Side-chain swaps in a minibinder against dTDP-4-dehydrorhamnose 3,5-epimerase

The binder covered an exposed strand of this bacterial enzyme, the sheet surface beside it and several nearby loops. Structures and outcomes alike were computed, with binding effects predicted from modelled interfaces rather than measured.

Target sequence: MIEGVEITPLQFEYMESGREFDLLLSKFKGLKKFECLNFTTTHPQEIHSWRVYADLTKLMICFIGTIKLVLFDGRRDSETFGELTEAMVGEHQLQVFSIPNDVYHGWKCLSDRTAWVMQAYSKTNPKAGRLPFNTDLIPYCW

Starting binder, 65 residues: GIVYIQVKLKGDDVFIKLYHSDKPTAEDRKRADEILERLQEYFKKKKGLNVHVENFKGRDPSDFD

The predicted pose of the binder on its target:
């Protein structure tokens, strides 16, 4: 596992109307106080290309649809420098990813339905570095 | 097109912003409206927060996180 990345499976309860679960818990490492969150969509087979943040930890979860989430450790002083992680996550496997600063990440929607992803940040104006999906800087093919 | 909902906390104010860059599908729009409704309900129940909702259209998809 890439150094500093944490995965927390969500607990849920079956209710008369469906499933209910809490997305943000105070126990999540790296998010003691969120200032900003968003809900974004990715259509089938589309790629949310590489993002990286210099000064924050991001929490994210795909809660509708299914994505292939990919992380790349470009941190030269990391024990896991150069590692790639793939995870298939979404509505059938609810997992919150805590992604530390300077770890590249992106995802591809694998479901036939639009994927919905919630992202939460400890800063009100998070500023991502970005790379194209086909960058030569990351040895990954989507 | 992308449908994107952003929530920012700023003092006692909560800004909930809906963006979309292209024509969203009816399903995506319905789901966005449901999420917006629940976000407003959640924050209006919290201690002394002022909730503001704004709708933005025609944004470049590359502007989203």
């Amino acid at each position: 596992m890439i150094e500093g990345v944490e995965i927390t499976p969500l607990q849920f309860e079956y209710m008369e109307s469906g499933r209910e679960f809490d997305l943000l818990l105070s126990k999540f490492k790296g998010l003691k106080k969120f200032e900003c969150l968003n809900f974004t969509t990715t259509h089938p087979q589309e790629i949310h290309s590489w993002r990286v943040y210099a000064d924050l930890t991001k929490l994210m979860i795909c809660f509708i649809g299914t994505i292939k989430l990919v992380l790349f450790d470009g941190r030269r002083d990391s024990e896991t420098f150069g590692e790639l992680t793939e995870a298939m996550v979404g509505e059938h496997q609810l997992q919150v990813f805590s992604i530390p600063n300077d770890v590249y990440h992106g995802w591809k929607c694998l479901s036939d339905r639009t994927a919905w992803v919630m992202q939460a940040y400890s800063k009100t104006n998070p500023k991502a570095g970005r790379l194209p999906f086909n960058t030569d800087l990351i040895p990954y093919c989507w | 097109g992308i449908v994107y909902i952003q929530v920012k906390l700023k003092g006692d104010d909560v800004f909930i912003k809906l963006y979309h860059s292209d024509k969203p599908t009816a399903e995506d729009r319905k789901r966005a409206d449901e999420i917006l409704e629940r976000l407003q309900e959640y924050f209006k129940k919290k201690k002394g927060l002022n909730v503001h909702v704004e709708n933005f259209k025609g944004r470049d998809p590359s502007d989203f996180d």

The binder's first strand ran antiparallel to the target's, pairing binder Val3, Ile5, Val7 and Leu9 with target Thr41, Phe39, Leu37 and Glu35. Its helix lay across target Phe39, Ile64 and Trp116, and its tail reached target Arg130. At each step a script made swaps in the template, meaning the best design so far, and the variant was compared with that template.

Step 1. With p.Leu39Phe, the binder was predicted to bind more weakly. Leu39, in the binder's helix, had rested against target Phe39. The new ring also reached target Leu37 and Asn38, but the binder sat differently, suggesting that the extra bulk did not fit the original arrangement. The template stayed.

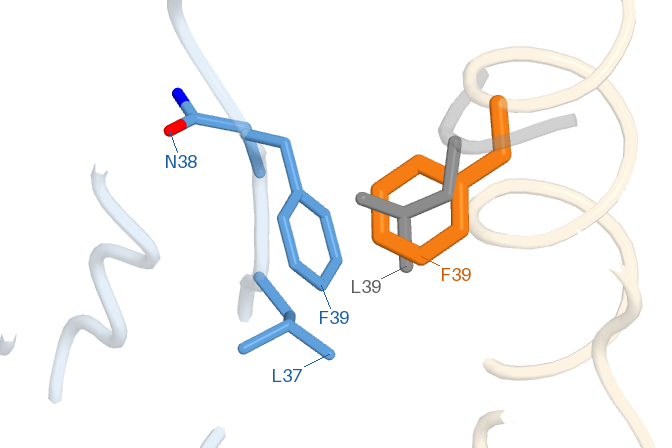
The p.Leu39Phe swap by target Leu37, Asn38 and Phe39, with the old binder laid onto the new pose (old side chain gray, new one orange, target residues blue). These views use one predicted model apiece and draw its polar contacts as dashes; the description keeps to bonds found in a majority of the models.

Step 2. Combining p.Ile2Thr, p.Tyr4Phe, p.Ile5Tyr and p.Gln6Thr sent computed binding far down, and no reliable pose emerged. Binder Tyr4 had hydrogen-bonded to target Asn38, presumably through the hydroxyl that phenylalanine lacks, and binder Ile5 had lain against target Phe39, where tyrosine might be crowded. Neither explanation was tested separately, and all four swaps were dropped.

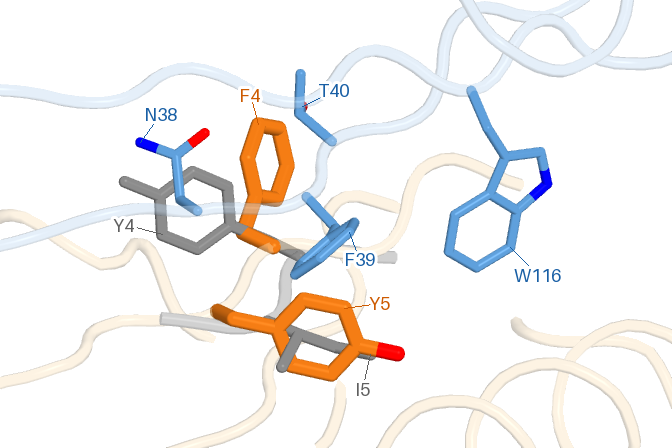
The p.Ile5Tyr and p.Tyr4Phe swaps near target Asn38, Phe39, Thr40 and Trp116, with the variant laid onto the earlier pose.

Step 3. The variant carrying p.Ile2Thr, p.Arg31Ile and p.Ala32Gly was predicted to bind more tightly. Binder Arg31 had touched target Ile64 and Trp116 while holding its positive charge near target Arg113. Isoleucine kept the nonpolar contacts and probably relieved that repulsion. Binder Thr2 hydrogen-bonded to target Thr41 and His43, which isoleucine had only grazed, while binder position 32 still just brushed target Trp116. The credit could not be divided, and all three swaps entered the template.

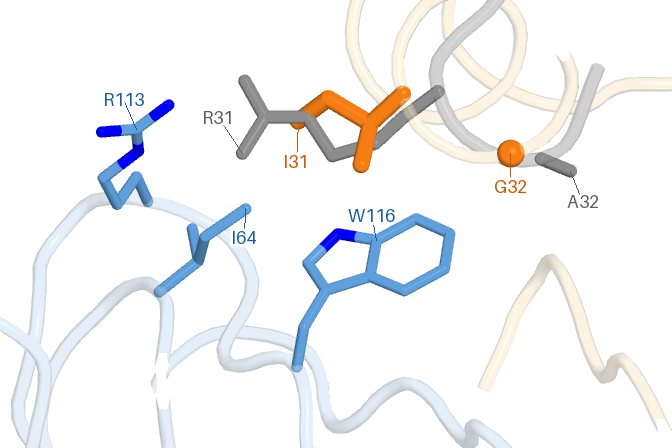
The p.Arg31Ile and p.Ala32Gly swaps beside target Ile64, Arg113 and Trp116.

Step 4. Computed binding went up with p.Val3Ile alone. Like valine, binder Ile3 made backbone hydrogen bonds with target Thr41 and leaned on target Trp116, and binder Gly1 gained a backbone hydrogen bond to target Glu46. Isoleucine keeps the branching that suits a strand, and its extra carbon may have filled the space by the tryptophan better. The swap was carried forward.

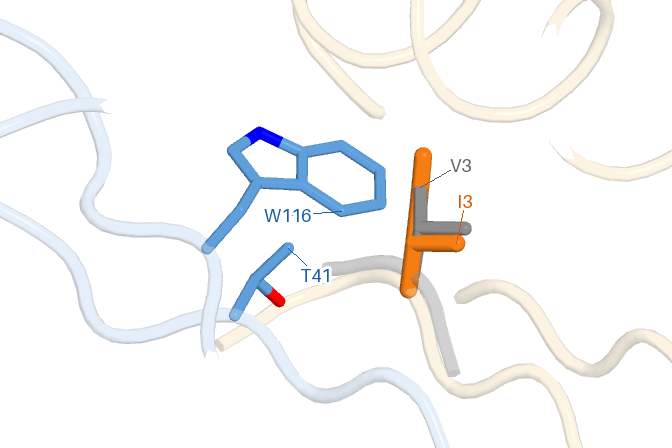
The p.Val3Ile swap beside target Thr41 and Trp116.

Step 5. Together, p.Tyr4Leu, p.Asp28Glu and p.Ile35Val were predicted to weaken binding greatly. Binder Leu4 lost the hydrogen bond to target Asn38. The longer binder Glu28 traded a hydrogen bond with target Thr114 for bonds to target Thr41 and His43. Binder Val35 still reached target Phe39 but no longer Phe63 or Trp116, so thinner hydrophobic packing was one plausible cause. None was kept.

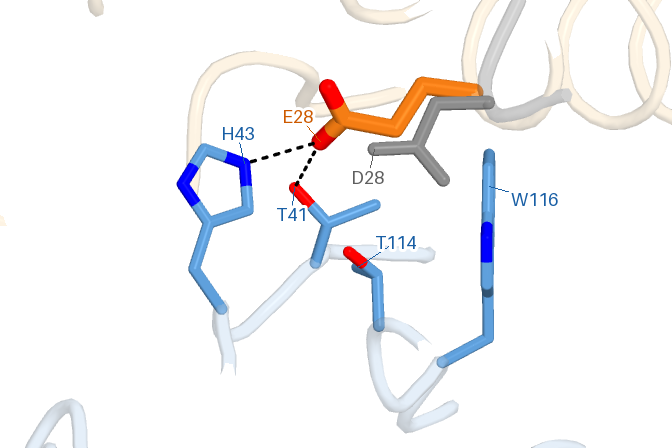
The p.Asp28Glu swap among target Thr41, His43, Thr114 and Trp116.

Step 6. Computed binding fell steeply with p.Tyr4Leu, p.Val7Gln, p.Leu39Ile and p.Asp65Val. The strand slipped by two residues: binder Ile3 now paired with target Phe39, Ile5 with target Leu37, and Gln7 with target Glu35. Binder Leu4 moved to target Cys36, while binder Ile39 stayed against target Phe39. Binder Val65 found contacts with target Asn38, His48, Arg51 and Tyr53, but these apparently did not make up for the changed register. The template stood.

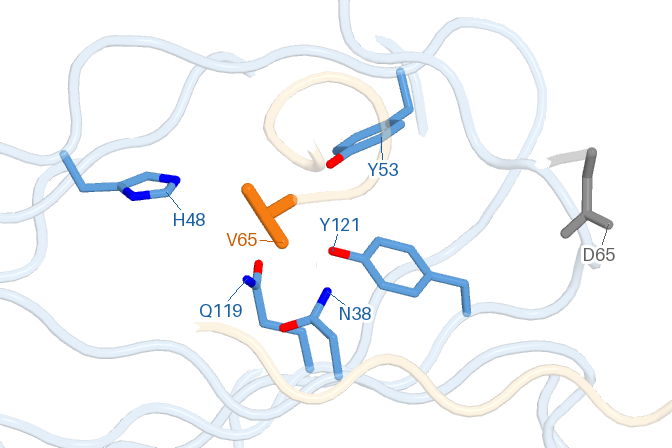
The p.Asp65Val swap near target Asn38, His48 and Tyr53, with the old binder laid onto the new pose.

Step 7. A design with p.Gly1Pro, p.Leu39Val and p.Asn55Lys was predicted to bind much more weakly. Binder Pro1 touched target His43 and still hydrogen-bonded to target Thr41, but lost glycine's backbone pairing with that residue and its bond to target Glu46. The shorter binder Val39 no longer reached target Phe39, and binder position 55 was away from the interface throughout. Either loss could have mattered, and the variant was set aside.

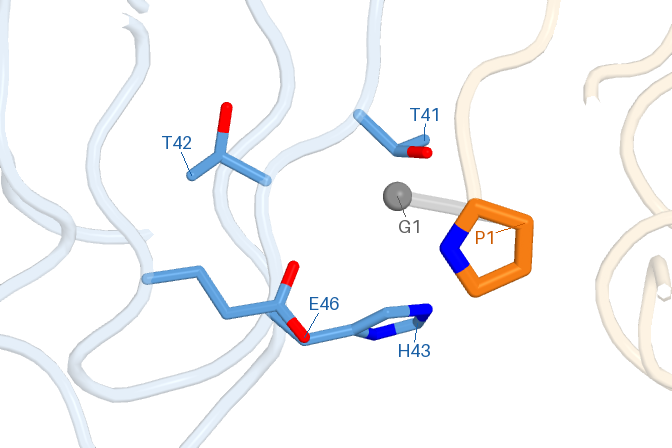
The p.Gly1Pro swap beside target Thr41, Thr42, His43 and Glu46.

Step 8. The set p.Ile5Val, p.Leu9Ile, p.Glu27Gln and p.Ile31Val lowered computed binding sharply. Binder Val5 and Val31 kept their partners (target Phe39, and target Ile64 and Trp116, respectively) with smaller side chains. Binder Ile9 lost both the contact with target Phe34 and the pairing with target Glu35, and neutral binder Gln27 gave up a salt bridge to target Arg113. Several losses may have added up. The template was unchanged.

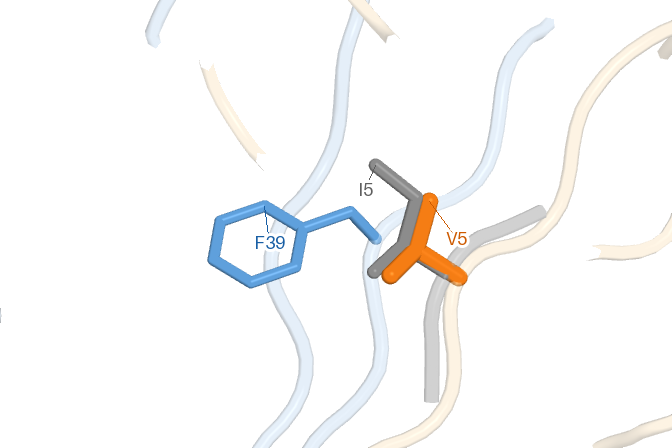
The p.Ile5Val swap against target Phe39.

Step 9. With p.Gly1Ala, p.Leu9Met and p.Ile35Gly, predicted binding was far weaker, and the binder could not be placed with confidence. Binder Gly1 and Leu9 had secured the two ends of the paired strand. Glycine at binder position 35 removed the side chain that had met target Phe39, Phe63 and Trp116, and it also tends to destabilize helices, making it a reasonable but unproven suspect. These swaps were discarded.

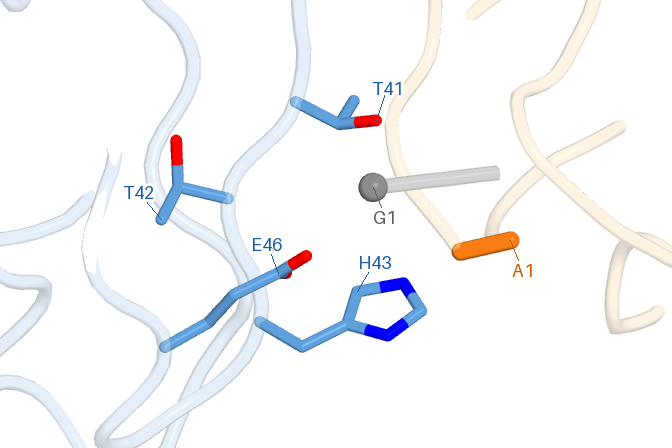
The p.Gly1Ala swap near target Thr41, His43 and Glu46, with the variant laid onto the earlier pose.

Step 10. After p.Glu41Arg, computed binding was about the same. Neither side chain at this position in the binder's helix made a lasting contact with the target, which probably explained why reversing the charge mattered so little. The template kept its glutamate.

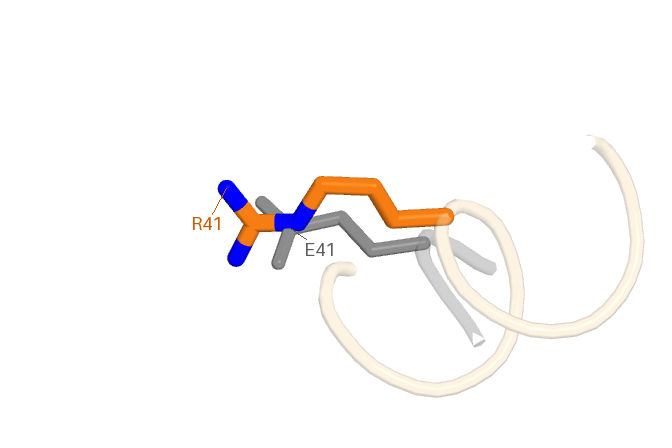
The p.Glu41Arg swap, with no target residue near enough to draw.

Step 11. The swap p.Lys8Gln left predicted binding essentially level. Binder Gln8 retained lysine's hydrogen bond to the backbone of target Thr124 and added one to target Asn125, but no longer lay against target Cys36. Binder Gln6 picked up that cysteine, while binder Val7 lost its packing with target Leu37. Gains and losses seemed to cancel, and the swap was not adopted.

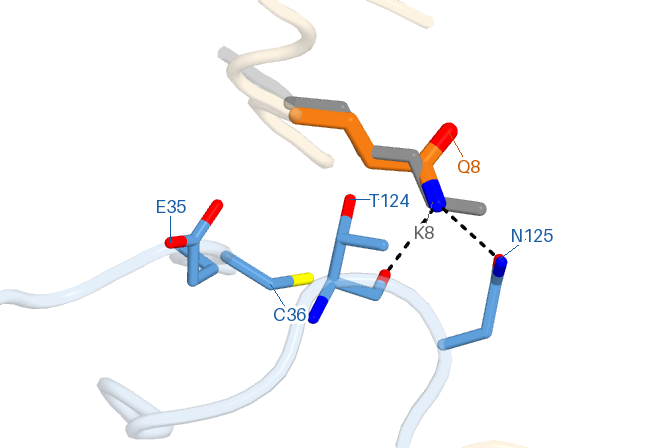
The p.Lys8Gln swap among target Glu35, Cys36, Thr124 and Asn125.

Step 12. On its own, p.Gln6Lys drove computed binding far down and left no trustworthy pose. Binder Gln6 had only skimmed target Cys36, Leu37 and Asn38, so its contacts did not explain so large an effect. Glutamine stayed.

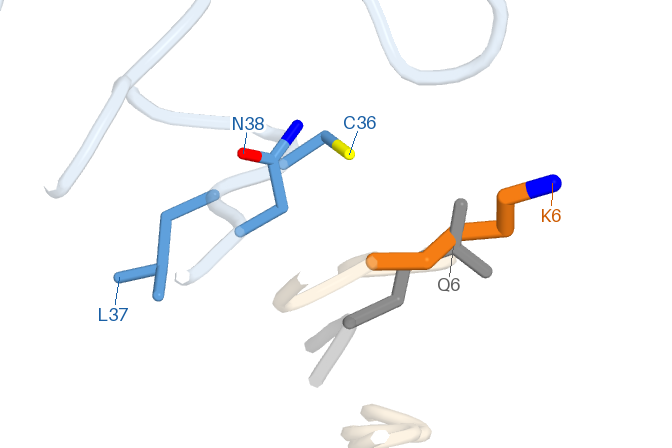
The p.Gln6Lys swap near target Cys36, Leu37 and Asn38, with the variant laid onto the earlier pose.

Step 13. The binder was predicted to bind more tightly with p.Lys8Glu, p.Arg38Asn, p.Glu41Arg and p.Asp65Asn. Binder Asn38 and Asn65 made contacts their predecessors had lacked, the first with target Phe21 and the second with target Ala128 and, by a hydrogen bond, Arg130. Binder Tyr42 also settled against target Leu25. Binder Glu8 kept target Cys36 but let go of Thr124, and binder Arg41, neutral when tried alone, still had no partner. The wider footprint may have driven the gain, and all four swaps joined the template.

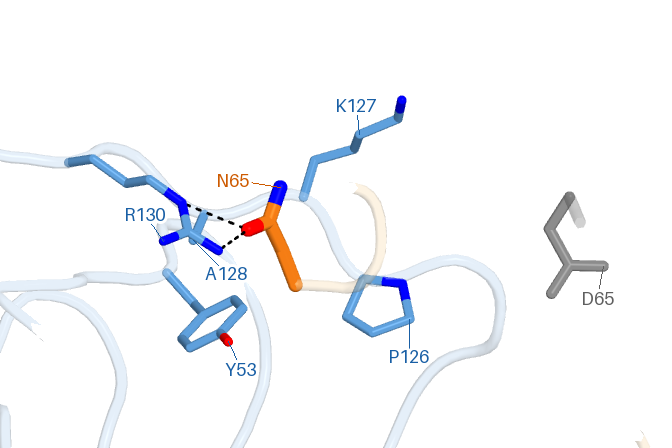
The p.Asp65Asn swap near target Tyr53, Ala128 and Arg130, with the old binder laid onto the new pose.

Step 14. Computed binding dropped a long way with p.Glu27Gln, p.Tyr42Leu, p.Lys46Asn and p.Asn65Leu. Binder Gln27 again forfeited the salt bridge to target Arg113, Leu42 fell short of target Leu25, and Asn46 lost a faint contact with target Asp22. Binder Leu65 held target Arg130 only through its backbone. The binder's first two residues also lost hydrogen bonds at target Thr41, so no single cause stood out. Nothing was carried forward.

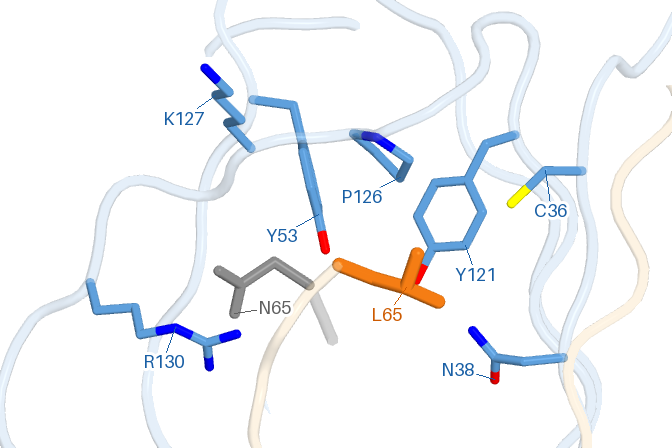
The p.Asn65Leu swap near target Tyr53, Pro126, Lys127 and Arg130.

Step 15. Making p.Ile3Met, p.Tyr4Arg and p.Asn65Phe gave a design predicted to bind more weakly. Binder Met3 preserved the contacts with target Thr41 and Trp116, but binder Arg4 touched only target Thr40, abandoning Asn38. Binder Phe65 made backbone hydrogen bonds to target Arg51 and Arg130 and left Ala128. Binder Gly1 lost its bonds to target Thr41 and Glu46 while gaining one to His43. Poorer anchoring of the strand may have contributed, and the template remained.

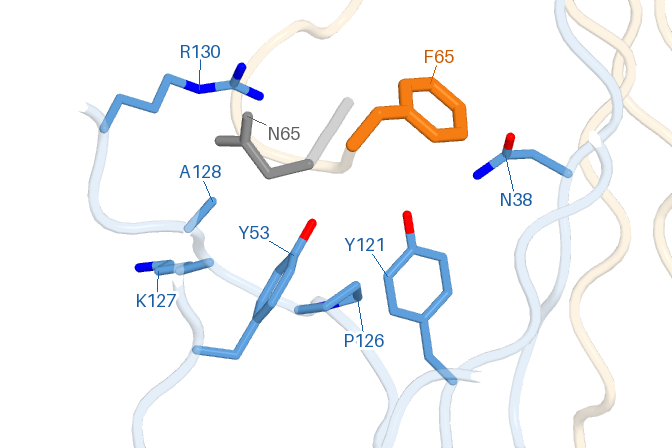
The p.Asn65Phe swap near target Tyr53, Tyr121, Ala128 and Arg130.

Step 16. The lone swap p.Gly1Met was predicted to make binding much weaker. Methionine lay against target Thr40 and Thr41, but glycine's backbone hydrogen bonds to target Thr41 and Glu46 disappeared. Those bonds probably depended on glycine's small size and flexibility, a reading consistent with the proline and alanine variants. Glycine was retained.

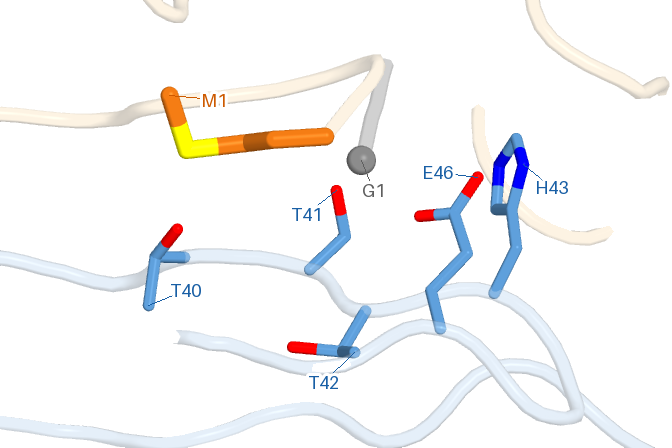
The p.Gly1Met swap beside target Thr40, Thr41, His43 and Glu46.

Step 17. With p.Ile3Ala, p.Gln6Val and p.Ile35Gln, computed binding plunged and no dependable pose was found. Alanine trimmed the binder side chain that had met target Trp116, while glutamine put a polar amide where binder Ile35 had nestled among target Phe21, Phe39, Phe63 and Trp116. Both probably suited that aromatic surface poorly, although replacing binder Gln6 had already proved costly by itself. The template was left alone.

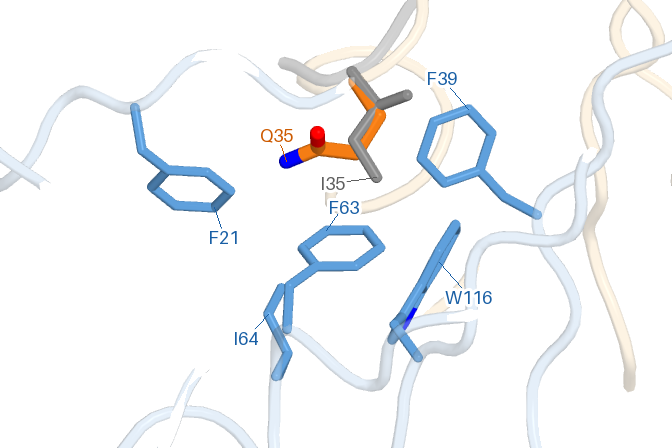
The p.Ile35Gln swap among target Phe21, Phe39, Phe63, Ile64 and Trp116.

Step 18. Predicted binding hardly moved with p.Phe64Met. Both side chains in the binder's tail were at the very margin of target Arg130, so the ring seemed to contribute little. Phenylalanine stayed in the template.

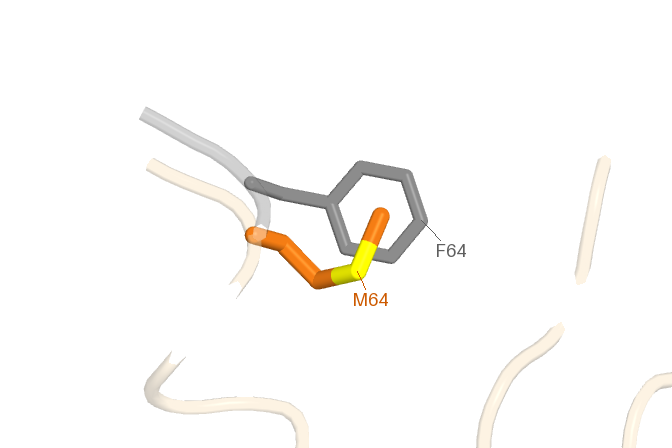
The p.Phe64Met swap, with no target residue close enough to show.

Step 19. Computed binding went down heavily with p.Ile31Tyr. Binder Tyr31 still touched target Ile64 and Trp116 and even hydrogen-bonded to target Arg113. Farther along the helix, however, binder Asn38 and Tyr42 lost target Phe21 and Leu25. The larger ring may have nudged the helix away from those partners, and the swap was not kept.

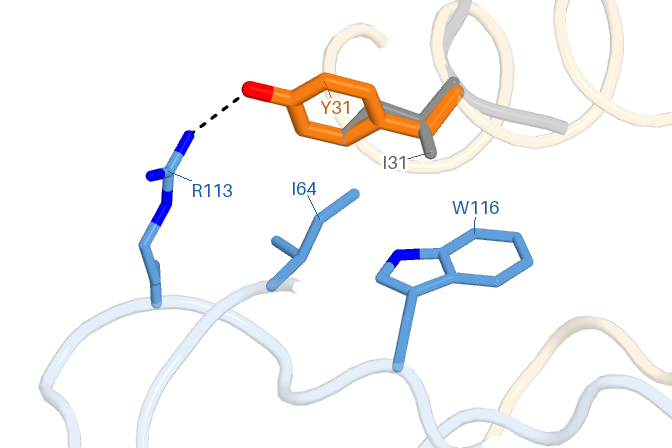
The p.Ile31Tyr swap beside target Ile64, Arg113 and Trp116.

The best design was the template from step 13, which combined p.Ile2Thr, p.Val3Ile, p.Lys8Glu, p.Arg31Ile, p.Ala32Gly, p.Arg38Asn, p.Glu41Arg and p.Asp65Asn. It was predicted to bind far more tightly than the starting binder, with a confidently modelled interface.

Final binder: GTIYIQVELKGDDVFIKLYHSDKPTAEDRKIGDEILENLQRYFKKKKGLNVHVENFKGRDPSDFN

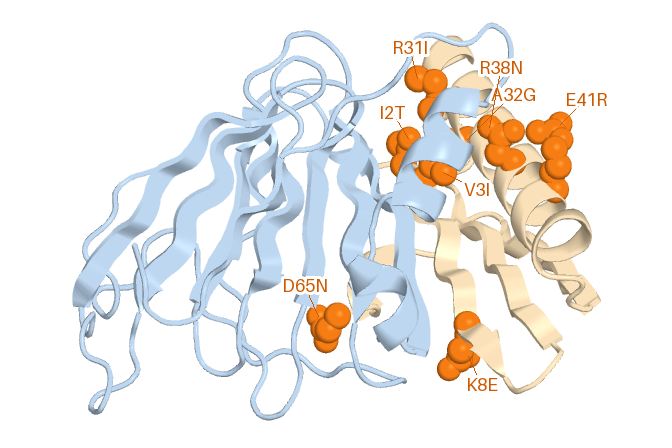
The whole final complex, with the target pale blue, the binder pale orange and the side chains that differ from the start as orange spheres.

On this target, the predictions favored a binder strand paired in register from target Thr41 to Glu35. It began best with binder Gly1, free to hydrogen-bond through its backbone, followed by a small polar Thr2 at target His43 and Ile3 against target Trp116. Binder Tyr4 supplied a hydrogen bond to target Asn38, and Ile5 and Val7 gave branched nonpolar cover to target Phe39 and Leu37. Glutamine was preferred at binder position 6 for reasons the contacts did not reveal.

In the binder's helix, the predictions favored medium aliphatic side chains at positions 31, 35 and 39 over the hydrophobic patch around target Phe39, Phe63, Ile64 and Trp116. Around that core, binder Glu27 offered a negative charge to target Arg113 and Asp28 a short polar group to target Thr114, while binder Asn38, Tyr42 and Asn65 reached target Phe21, Leu25 and Arg130, respectively. These roles were inferred mostly from combined swaps. Binder positions 8, 41 and 64 tolerated the changes tried.

The clearest things to avoid, by the predictions, were aromatic rings at binder positions 31 and 39, a bulky first residue and lysine at position 6. Less certainly, they also disfavored a smaller or polar residue at binder position 35 and a positive charge beside target Arg113.